A greasy patch with polar edges is a tricky thing to bind. The site here, on a Sel1 repeat family protein from Alphaproteobacteria, is built mostly from helices that show Ala4, Phe5, Ala7, Leu8, Tyr11 and Tyr12, with Met31, Tyr38 and Phe39 nearby. The loops add Met1, Ile16, Ser19, Asn20 and Val21. A binder has to cover the oily surface snugly, yet still satisfy the tyrosine hydroxyls and exposed loop backbone around it. Sel1 repeats are helical repeats that often serve as protein-interaction scaffolds.

Target sequence: MASAFVALGGYYLVGIPNSNVRRDPTRARDMYAYAASYFGDPEAQYRLARLYLDGAGAQRDARQAARWLFLSAQKGQYQAQAMLGSMLFRGDEGIGKQPARGLMWLTLARDSAAGPGDKWVVDLYEDAFQDATPDERAAALQYLEQWLKTSQR

The binder is a 67-residue minibinder that meets the target with its first and third helices.

Starting design: DQVRDDLVKLFEQSVKDVKEKMKEKDNDDDDIKDKIAKYKKAVKNTDDFAKIIDYIFEAFDLYMSIR

Modelled complex:
Amino acid sequence: MASAFVALGGYYLVGIPNSNVRRDPTRARDMYAYAASYFGDPEAQYRLARLYLDGAGAQRDARQAARWLFLSAQKGQYQAQAMLGSMLFRGDEGIGKQPARGLMWLTLARDSAAGPGDKWVVDLYEDAFQDATPDERAAALQYLEQWLKTSQR
Amino acid sequence: DQVRDDLVKLFEQSVKDVKEKMKEKDNDDDDIKDKIAKYKKAVKNTDDFAKIIDYIFEAFDLYMSIR
Repeated sequence: MASAFVALGGYYLVGIPNSNVRRDPTRARDMYAYAASYFGDPEAQYRLARLYLDGAGAQRDARQAARWLFLSAQKGQYQAQAMLGSMLFRGDEGIGKQPARGLMWLTLARDSAAGPGDKWVVDLYEDAFQDATPDERAAALQYLEQWLKTSQR
Repeated sequence: DQVRDDLVKLFEQSVKDVKEKMKEKDNDDDDIKDKIAKYKKAVKNTDDFAKIIDYIFEAFDLYMSIR
């Protein structure tokens, strides 16, 4: 059921050309919210967060986006890990700056990146790593070790 | 054509999910079975994407109704 709501959300976000299914970003948000909340689907949680970051179908809200990204990232969704990691590292838009925890999430996301479509993930990691202090890099490794120990996969 | 096929596949998966939940809950409701048969027939006979989407929602409503 979750995959149907994610697919329908994608169709409503853009609309279906030459049909009676018009672009409806609010309905796309509702589809993703159903899958994110009721089914806990990490792909839906990531896509819902993207809508809050873009202000599509909902008022732009970086704090709400971060909450959904955290739930998705906890379940191993790597694009959510990258976006959350960057937001925490930079501390933009009212997000409390947490450089070491941000770098931990970016490291996890980088390790999942494969191929040219994921260059943005690698770029976010490399930018944060270069900007991080040695103490922040060391703390990020400790957070990563703790996460791996509790995640077991 | 690709979009219609995708929507029909989503509907068919939704029906499978309903049937699996009926079996899991030991629910043998004839009204649900009749609605599934009606929805399958309607989906086969339409090219209206919004109607196919409506039947996906109807299947979801059936899914939620199973206790």

All structures here are computed models, and every verdict on binding is a calculation too, not a laboratory measurement. Each variant is compared with the parent, the best design so far, which at first is the starting design.

## Trial 1: Val3→Ile

Variant Val3→Ile is annotated as affinity-preserving, by prediction. Binder residue 3 lies near the start of helix 1, where valine rests against the target's Tyr11 and Ile16. Isoleucine touches the same pair. It is only slightly larger and just as oily, which probably explains why so little changes. The parent keeps Val3.

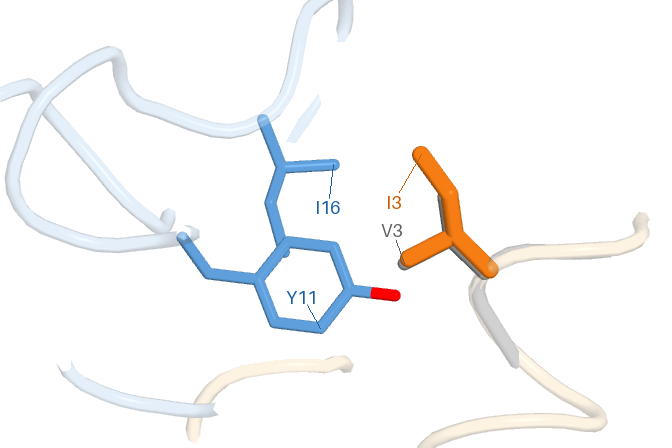
Close-up of Val3→Ile beside target residues Tyr11 and Ile16, with the old side chain gray, the new one orange and the target blue. Throughout, dashed lines are the polar contacts of just the one model drawn; a bond that most other predictions lack is treated as absent in the text.

## Trial 2: Ser14→Ala, Phe49→His and Phe60→Ile

Predicted affinity for the Ser14→Ala, Phe49→His, Phe60→Ile variant goes up, by a plain margin. On helix 1, Ser14 sits against the target's Met1, while Ala14 only grazes it. On helix 3, His49 keeps the contacts of Phe49 with Ile16 and Ser19. Also on helix 3, Ile60 holds on to Met1 and Phe5 but gives up Tyr34 and Phe39, which the binder's Met64 now reaches.

There are losses as well: the hydrogen bonds from Asp6 to Tyr11 and from Asp48 to Asn20 disappear, as does Ile53's contact with Tyr12. One possible reason for the net gain is that the smaller Ile60 makes room for Met64, but the substitutions came together and none can be credited alone. All of them carry forward into the new parent.

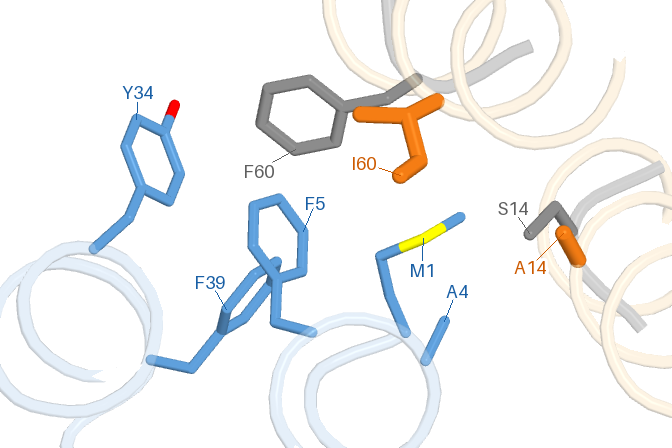
Close-up of Phe60→Ile and Ser14→Ala with target residues Met1, Ala4, Phe5, Tyr34 and Phe39.

## Trial 3: Asp6→Tyr, Ala14→Ile and Met64→Ile

It seems that Asp6→Tyr, Ala14→Ile and Met64→Ile, when placed together in the parent, are unfavorable to binding, with a large predicted drop. In the parent, Asp6 and Ala14 on helix 1 make only light contact with Tyr11 and Met1. Met64, near the end of helix 3, is far busier, lying against Phe5, Tyr34, Tyr38 and Phe39.

The model finds no placement of this variant that it trusts, so there are no new contacts to read. Isoleucine is shorter than methionine and may cover those aromatic rings less well, but the trial can't separate that from the other changes. The parent stands.

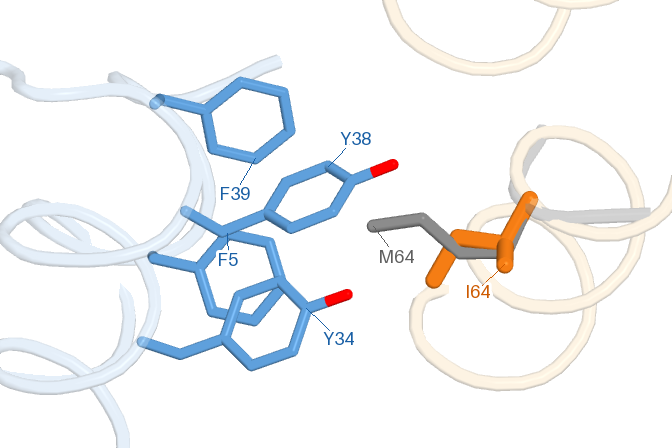
Close-up of Met64→Ile near target residues Phe5, Tyr34, Tyr38 and Phe39.

## Trial 4: Phe57→Leu

My guess is that Phe57→Leu leaves binding unchanged, and that is what the prediction says. Phe57 is in the middle of helix 3, against the target's Leu8, Tyr12 and Met31. Leucine keeps Leu8 and Met31 but lets go of Tyr12. It is smaller but still oily, which likely suffices among such neighbors. The parent keeps Phe57.

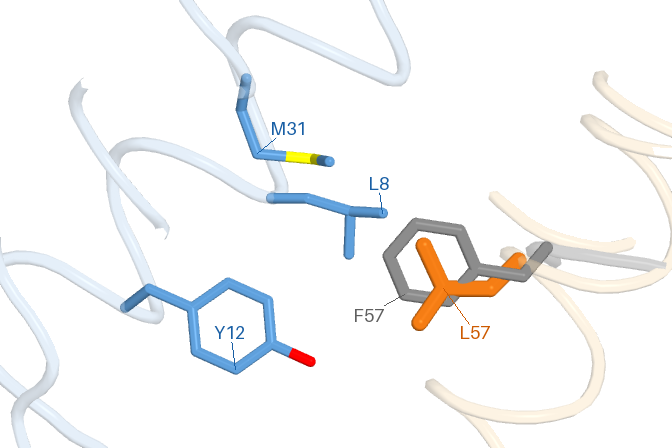
Close-up of Phe57→Leu with target residues Leu8, Tyr12 and Met31.

## Trial 5: Ala50→Val and Phe57→Met

Here is the call for Ala50→Val with Phe57→Met: predicted binding is down, and steeply. Ala50, early in helix 3, just skims the target's Asn20 and Val21; Val50 presses more firmly on both. Met57 keeps Met31 but loses Leu8 and Tyr12.

More contact at one position thus comes with less at the other. The lost cover over Leu8 may matter, as may the extra bulk at 50, and this pairing can't say which. Neither substitution is kept.

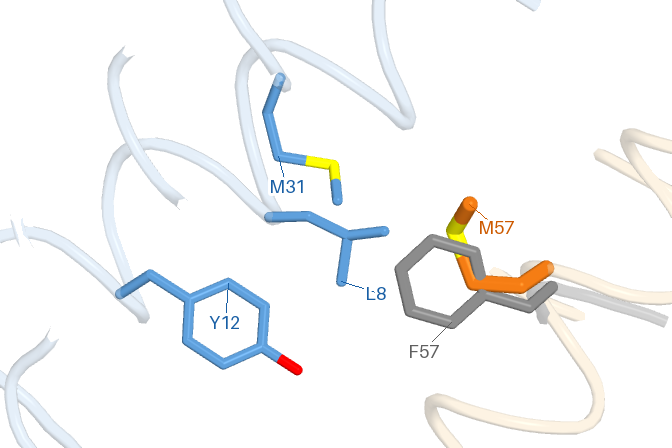
Close-up of Phe57→Met with target residues Leu8, Tyr12 and Met31.

## Trial 6: Val3→Ala, Leu10→Lys and Ile53→Val

Variant Val3→Ala, Leu10→Lys, Ile53→Val is annotated as affinity-lowering, with a large predicted loss. In the parent, all of these residues face oily surface: Val3 meets Tyr11 and Ile16, Leu10 on helix 1 meets Ala4 and Ala7, and Ile53 on helix 3 meets Leu8 and Val21.

The model can't place this variant reliably, so its own contacts are unknown. A charged lysine facing two alanines is a plausible culprit, though the other substitutions also trim oily bulk. The parent stays as it was.

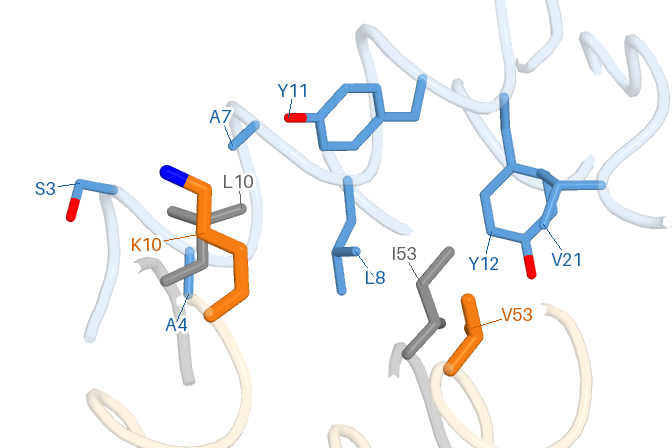
Close-up of Ile53→Val and Leu10→Lys around target residues Ala4, Ala7, Leu8, Tyr11 and Val21.

## Trial 7: Asp6→His and Phe57→Leu

Predicted affinity for the Asp6→His, Phe57→Leu variant goes up, again by a plain margin. Asp6 barely meets the target's Tyr11, whereas His6 both hydrogen-bonds to it and lies against it. Leu57 touches Leu8 and Met31 but not Tyr12, which the binder's Ile53 now reaches.

Phe57→Leu alone made no real difference in this same parent, so the gain probably depends on His6, whose ring can offer both polarity and a flat surface to a tyrosine. The two may still help each other. Both carry forward into the new parent.

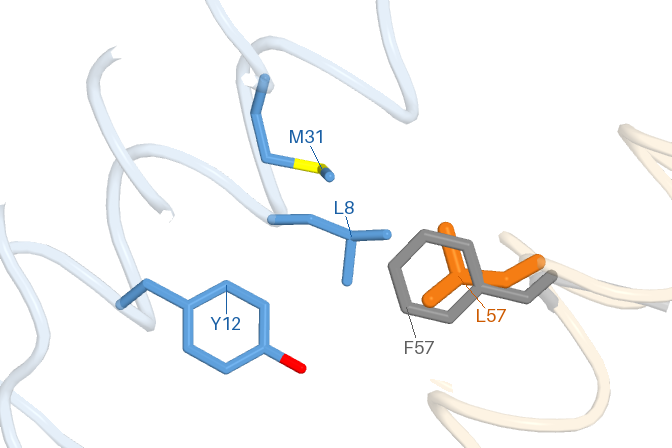
Close-up of Phe57→Leu with target residues Leu8, Tyr12 and Met31.

## Trial 8: Asp17→Glu, Ile53→Trp and Met64→Trp

It seems that Asp17→Glu, Ile53→Trp and Met64→Trp, when placed in the parent, are unfavorable to binding, and the predicted loss is large. Asp17, on helix 1, uses its side chain to hydrogen-bond to the backbone of the target's Met1. Ile53 sits among Leu8, Tyr12 and Val21, and Met64 lies along Tyr34, Tyr38 and Phe39.

No trustworthy placement comes out of the model, so the contacts can't explain the result. Tryptophan is much larger than either residue it replaces and may simply not fit, but the blame can't be divided. The parent is unchanged.

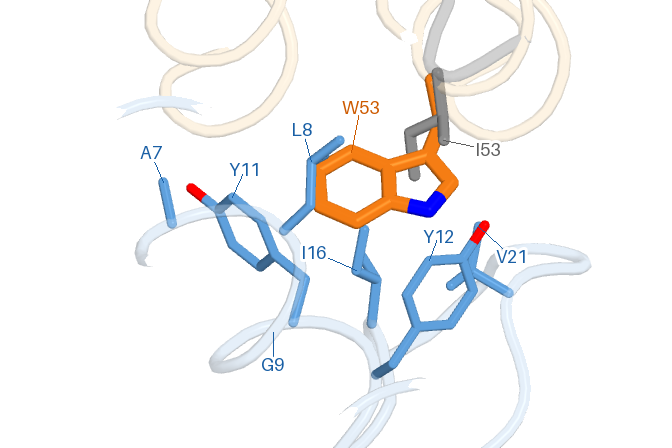
Close-up of Ile53→Trp, with the variant laid onto the earlier design's pose, near target residues Leu8, Tyr11, Tyr12, Ile16 and Val21.

## Trial 9: Glu20→Ala

My guess is that Glu20→Ala leaves binding unchanged, in line with the prediction. Glu20 is on helix 1 but has no steady contact with the target, and neither does Ala20. Removing a charge that touches nothing would be expected to matter little. The parent keeps Glu20.

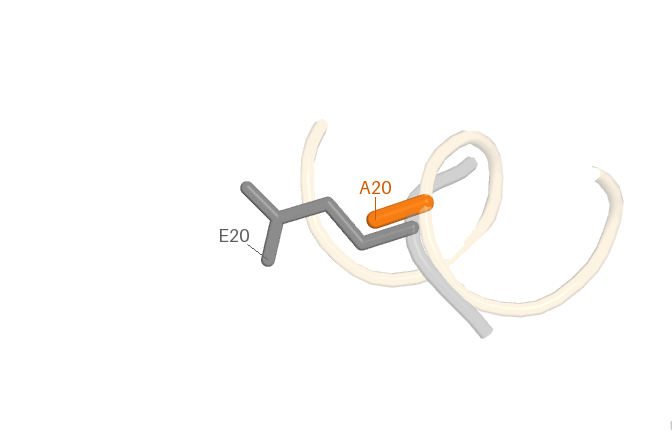
Close-up of Glu20→Ala, with no target residue close enough to be drawn.

## Trial 10: Ala50→Trp

Here is the call for Ala50→Trp: predicted binding is down, by a wide margin. Where Ala50 merely brushes Asn20 and Val21, Trp50 presses on both and on Tyr12. It also hydrogen-bonds to Asn20 through its backbone, and to Asn20's backbone through its side chain.

On paper that is a richer contact. But over on helix 1, Leu10 loses Ala4, which hints that the large ring shifts the binder away from a better fit. Ala50 stays in the parent.

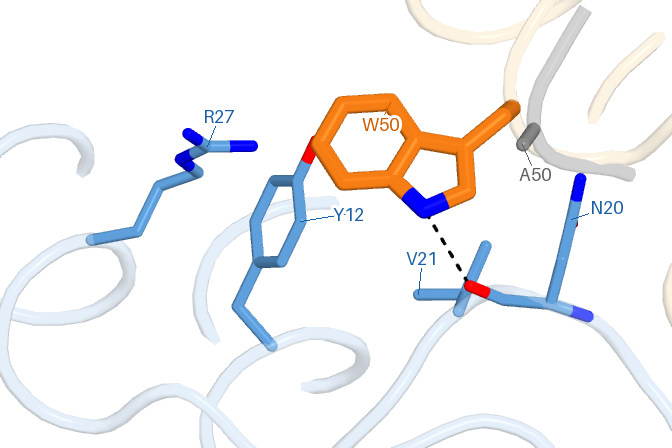
Close-up of Ala50→Trp with target residues Tyr12, Asn20, Val21 and Arg27.

## Trial 11: Leu10→Val

Variant Leu10→Val is annotated as affinity-enhancing, with a large predicted gain. Val10 touches the same target alanines, Ala4 and Ala7, as Leu10 did. The differences are elsewhere: Ala14 now rests on Met1, Ile60 reaches Ala4 and Tyr63 reaches Phe39, while Leu57 loses Met31.

A smaller side chain against small alanines may let the helices settle closer. Val10 joins the parent.

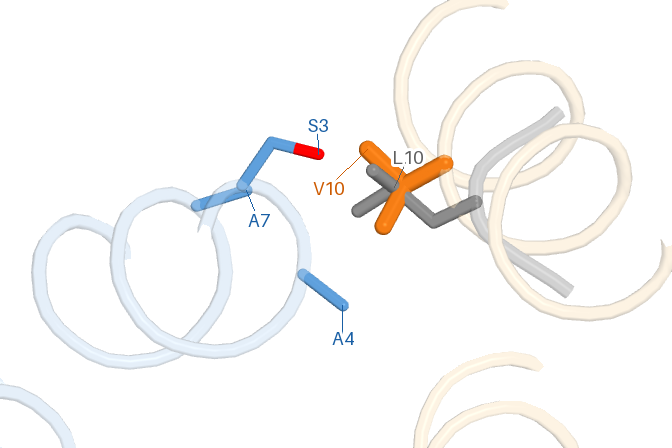
Close-up of Leu10→Val with target residues Ser3, Ala4 and Ala7.

## Trial 12: Ile53→Leu and Ile60→Arg

Predicted affinity for the Ile53→Leu, Ile60→Arg variant goes down, and far down. Leu53 keeps Leu8 and Val21 and adds Tyr12, so its contacts look healthy. Arg60 still touches Met1 and Phe5 but loses Ala4.

The likelier problem is arginine's positive charge amid oily residues, though the pair was not tested apart. The parent keeps both isoleucines.

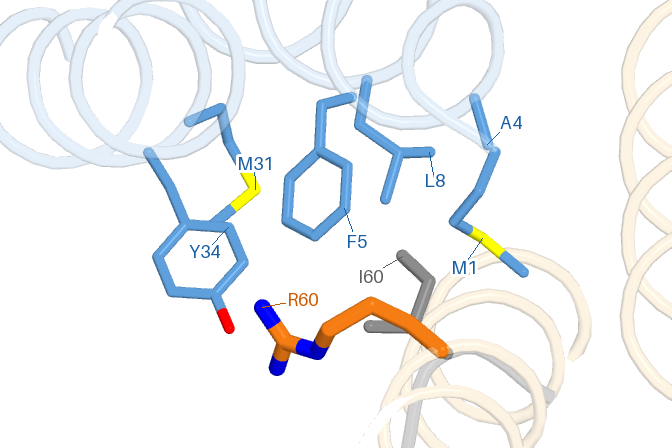
Close-up of Ile60→Arg with target residues Met1, Ala4, Phe5, Leu8, Met31 and Tyr34.

## Trial 13: Val3→Tyr and Ala14→Lys

It seems that Val3→Tyr and Ala14→Lys, when placed in the parent, are unfavorable to binding, with another large predicted drop. Tyr3 keeps Tyr11 and Ile16 and adds Pro17, and Lys14 still touches Met1. Yet Val10 loses Ala7, Asp17 no longer rests against Met1, and Ile60 loses Ala4.

The new side chains make their contacts while the surrounding fit loosens, perhaps because both are bulkier. Which one does the harm is unresolved, and neither is kept.

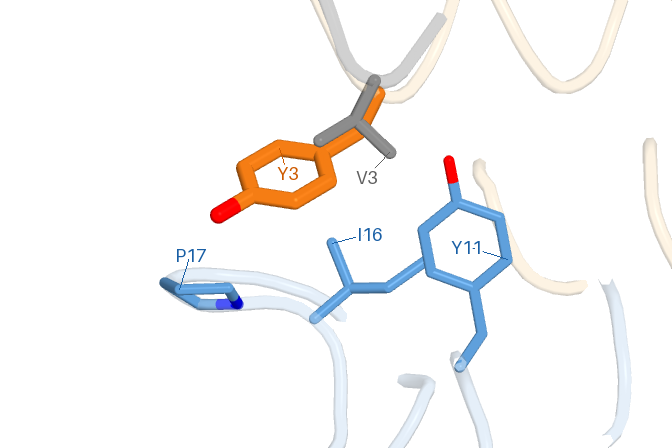
Close-up of Val3→Tyr with target residues Tyr11, Ile16 and Pro17.

## Trial 14: Tyr63→Ile

My guess is that Tyr63→Ile weakens binding, and the predicted loss is large. Tyr63, toward the end of helix 3, spans the target's Met1 and Phe39. Ile63 keeps Met1 but not Phe39, and contacts slip elsewhere too: Val10 with Ala7, Ala14 with Met1, and Ile60 with Ala4.

As a lone substitution, this one is easier to read. The broad aromatic ring probably helps hold this end of the interface together. The parent keeps Tyr63.

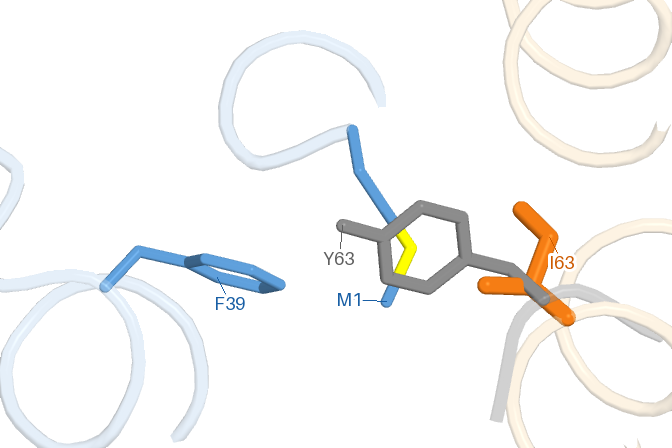
Close-up of Tyr63→Ile with target residues Met1 and Phe39.

## Trial 15: His49→Tyr

Here is the call for His49→Tyr: predicted binding is flat. His49, at the start of helix 3, touches Ile16, and Tyr49 touches Ile16 and Ser19. Both are aromatic rings with some polarity, which may be why they are interchangeable at this loop edge. The parent keeps His49.

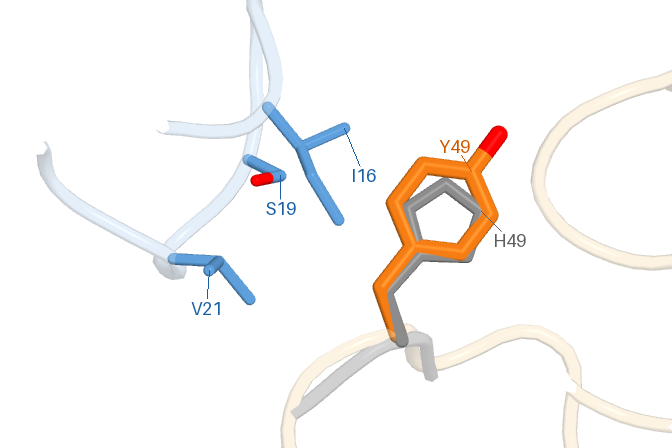
Close-up of His49→Tyr with target residues Ile16, Ser19 and Val21.

## Trial 16: Ile60→Met

Variant Ile60→Met is annotated as affinity-preserving, by prediction. Met60 keeps Ile60's contacts with Met1, Ala4 and Phe5 and adds Leu8. One flexible, oily side chain stands in for another, and the extra reach brings no predicted benefit. The parent keeps Ile60.

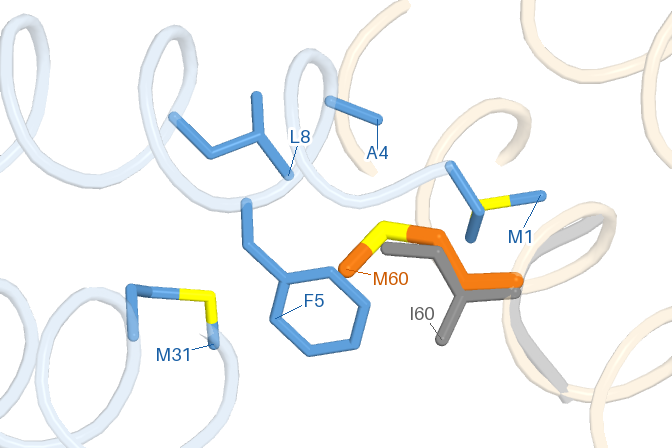
Close-up of Ile60→Met with target residues Met1, Ala4, Phe5, Leu8 and Met31.

## The best design

The overall best is the parent from Trial 11, carrying Asp6→His, Leu10→Val, Ser14→Ala, Phe49→His, Phe57→Leu and Phe60→Ile. It is predicted to bind far better than the starting design, and its modelled interface is confident.

Final design: DQVRDHLVKVFEQAVKDVKEKMKEKDNDDDDIKDKIAKYKKAVKNTDDHAKIIDYILEAIDLYMSIR

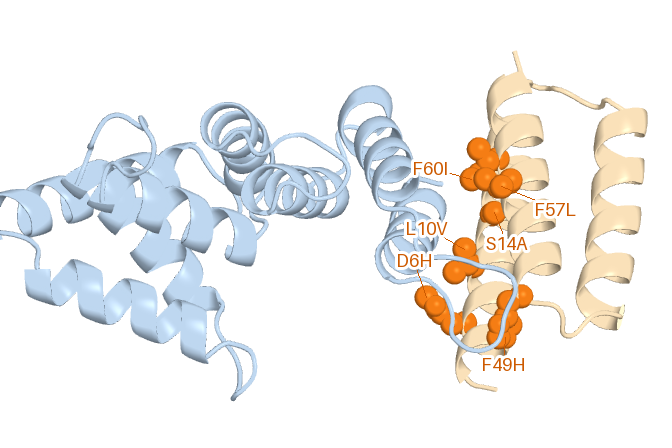
The whole final complex, with the target pale blue, the binder pale orange and the side chains that differ from the start shown as orange spheres.

## What this target wants from a binder

The predictions favor an oily core with small, well-chosen side chains. Position 10 faces Ala4 and Ala7 and does best with valine; leucine is second to it, and lysine appeared only in a failed combination. Position 60 takes isoleucine or methionine near Met1, Ala4 and Phe5, while arginine there is suspect. Position 57 accepts phenylalanine or leucine over Leu8, with methionine in doubt. Isoleucine at 53 serves Leu8 and Val21 well, and its replacements were only tried alongside other changes.

Around that core, aromatic and polar groups earn their place. Tyrosine at 63 is strongly favored over isoleucine for spanning Met1 and Phe39. Histidine at 6 looks well suited to Tyr11, and Asp17 offers a hydrogen bond to Met1's backbone. Position 49 accepts histidine or tyrosine by Ile16, and position 3 takes valine or isoleucine.

The main thing to avoid is bulk where the fit is close. Tryptophan at position 50 gains contacts and still fares far worse, so alanine is the safer choice there. Charge placed against the oily core is a likely hazard too, though it was never tested alone. A new contact is worth having only if the rest of the interface stays in place.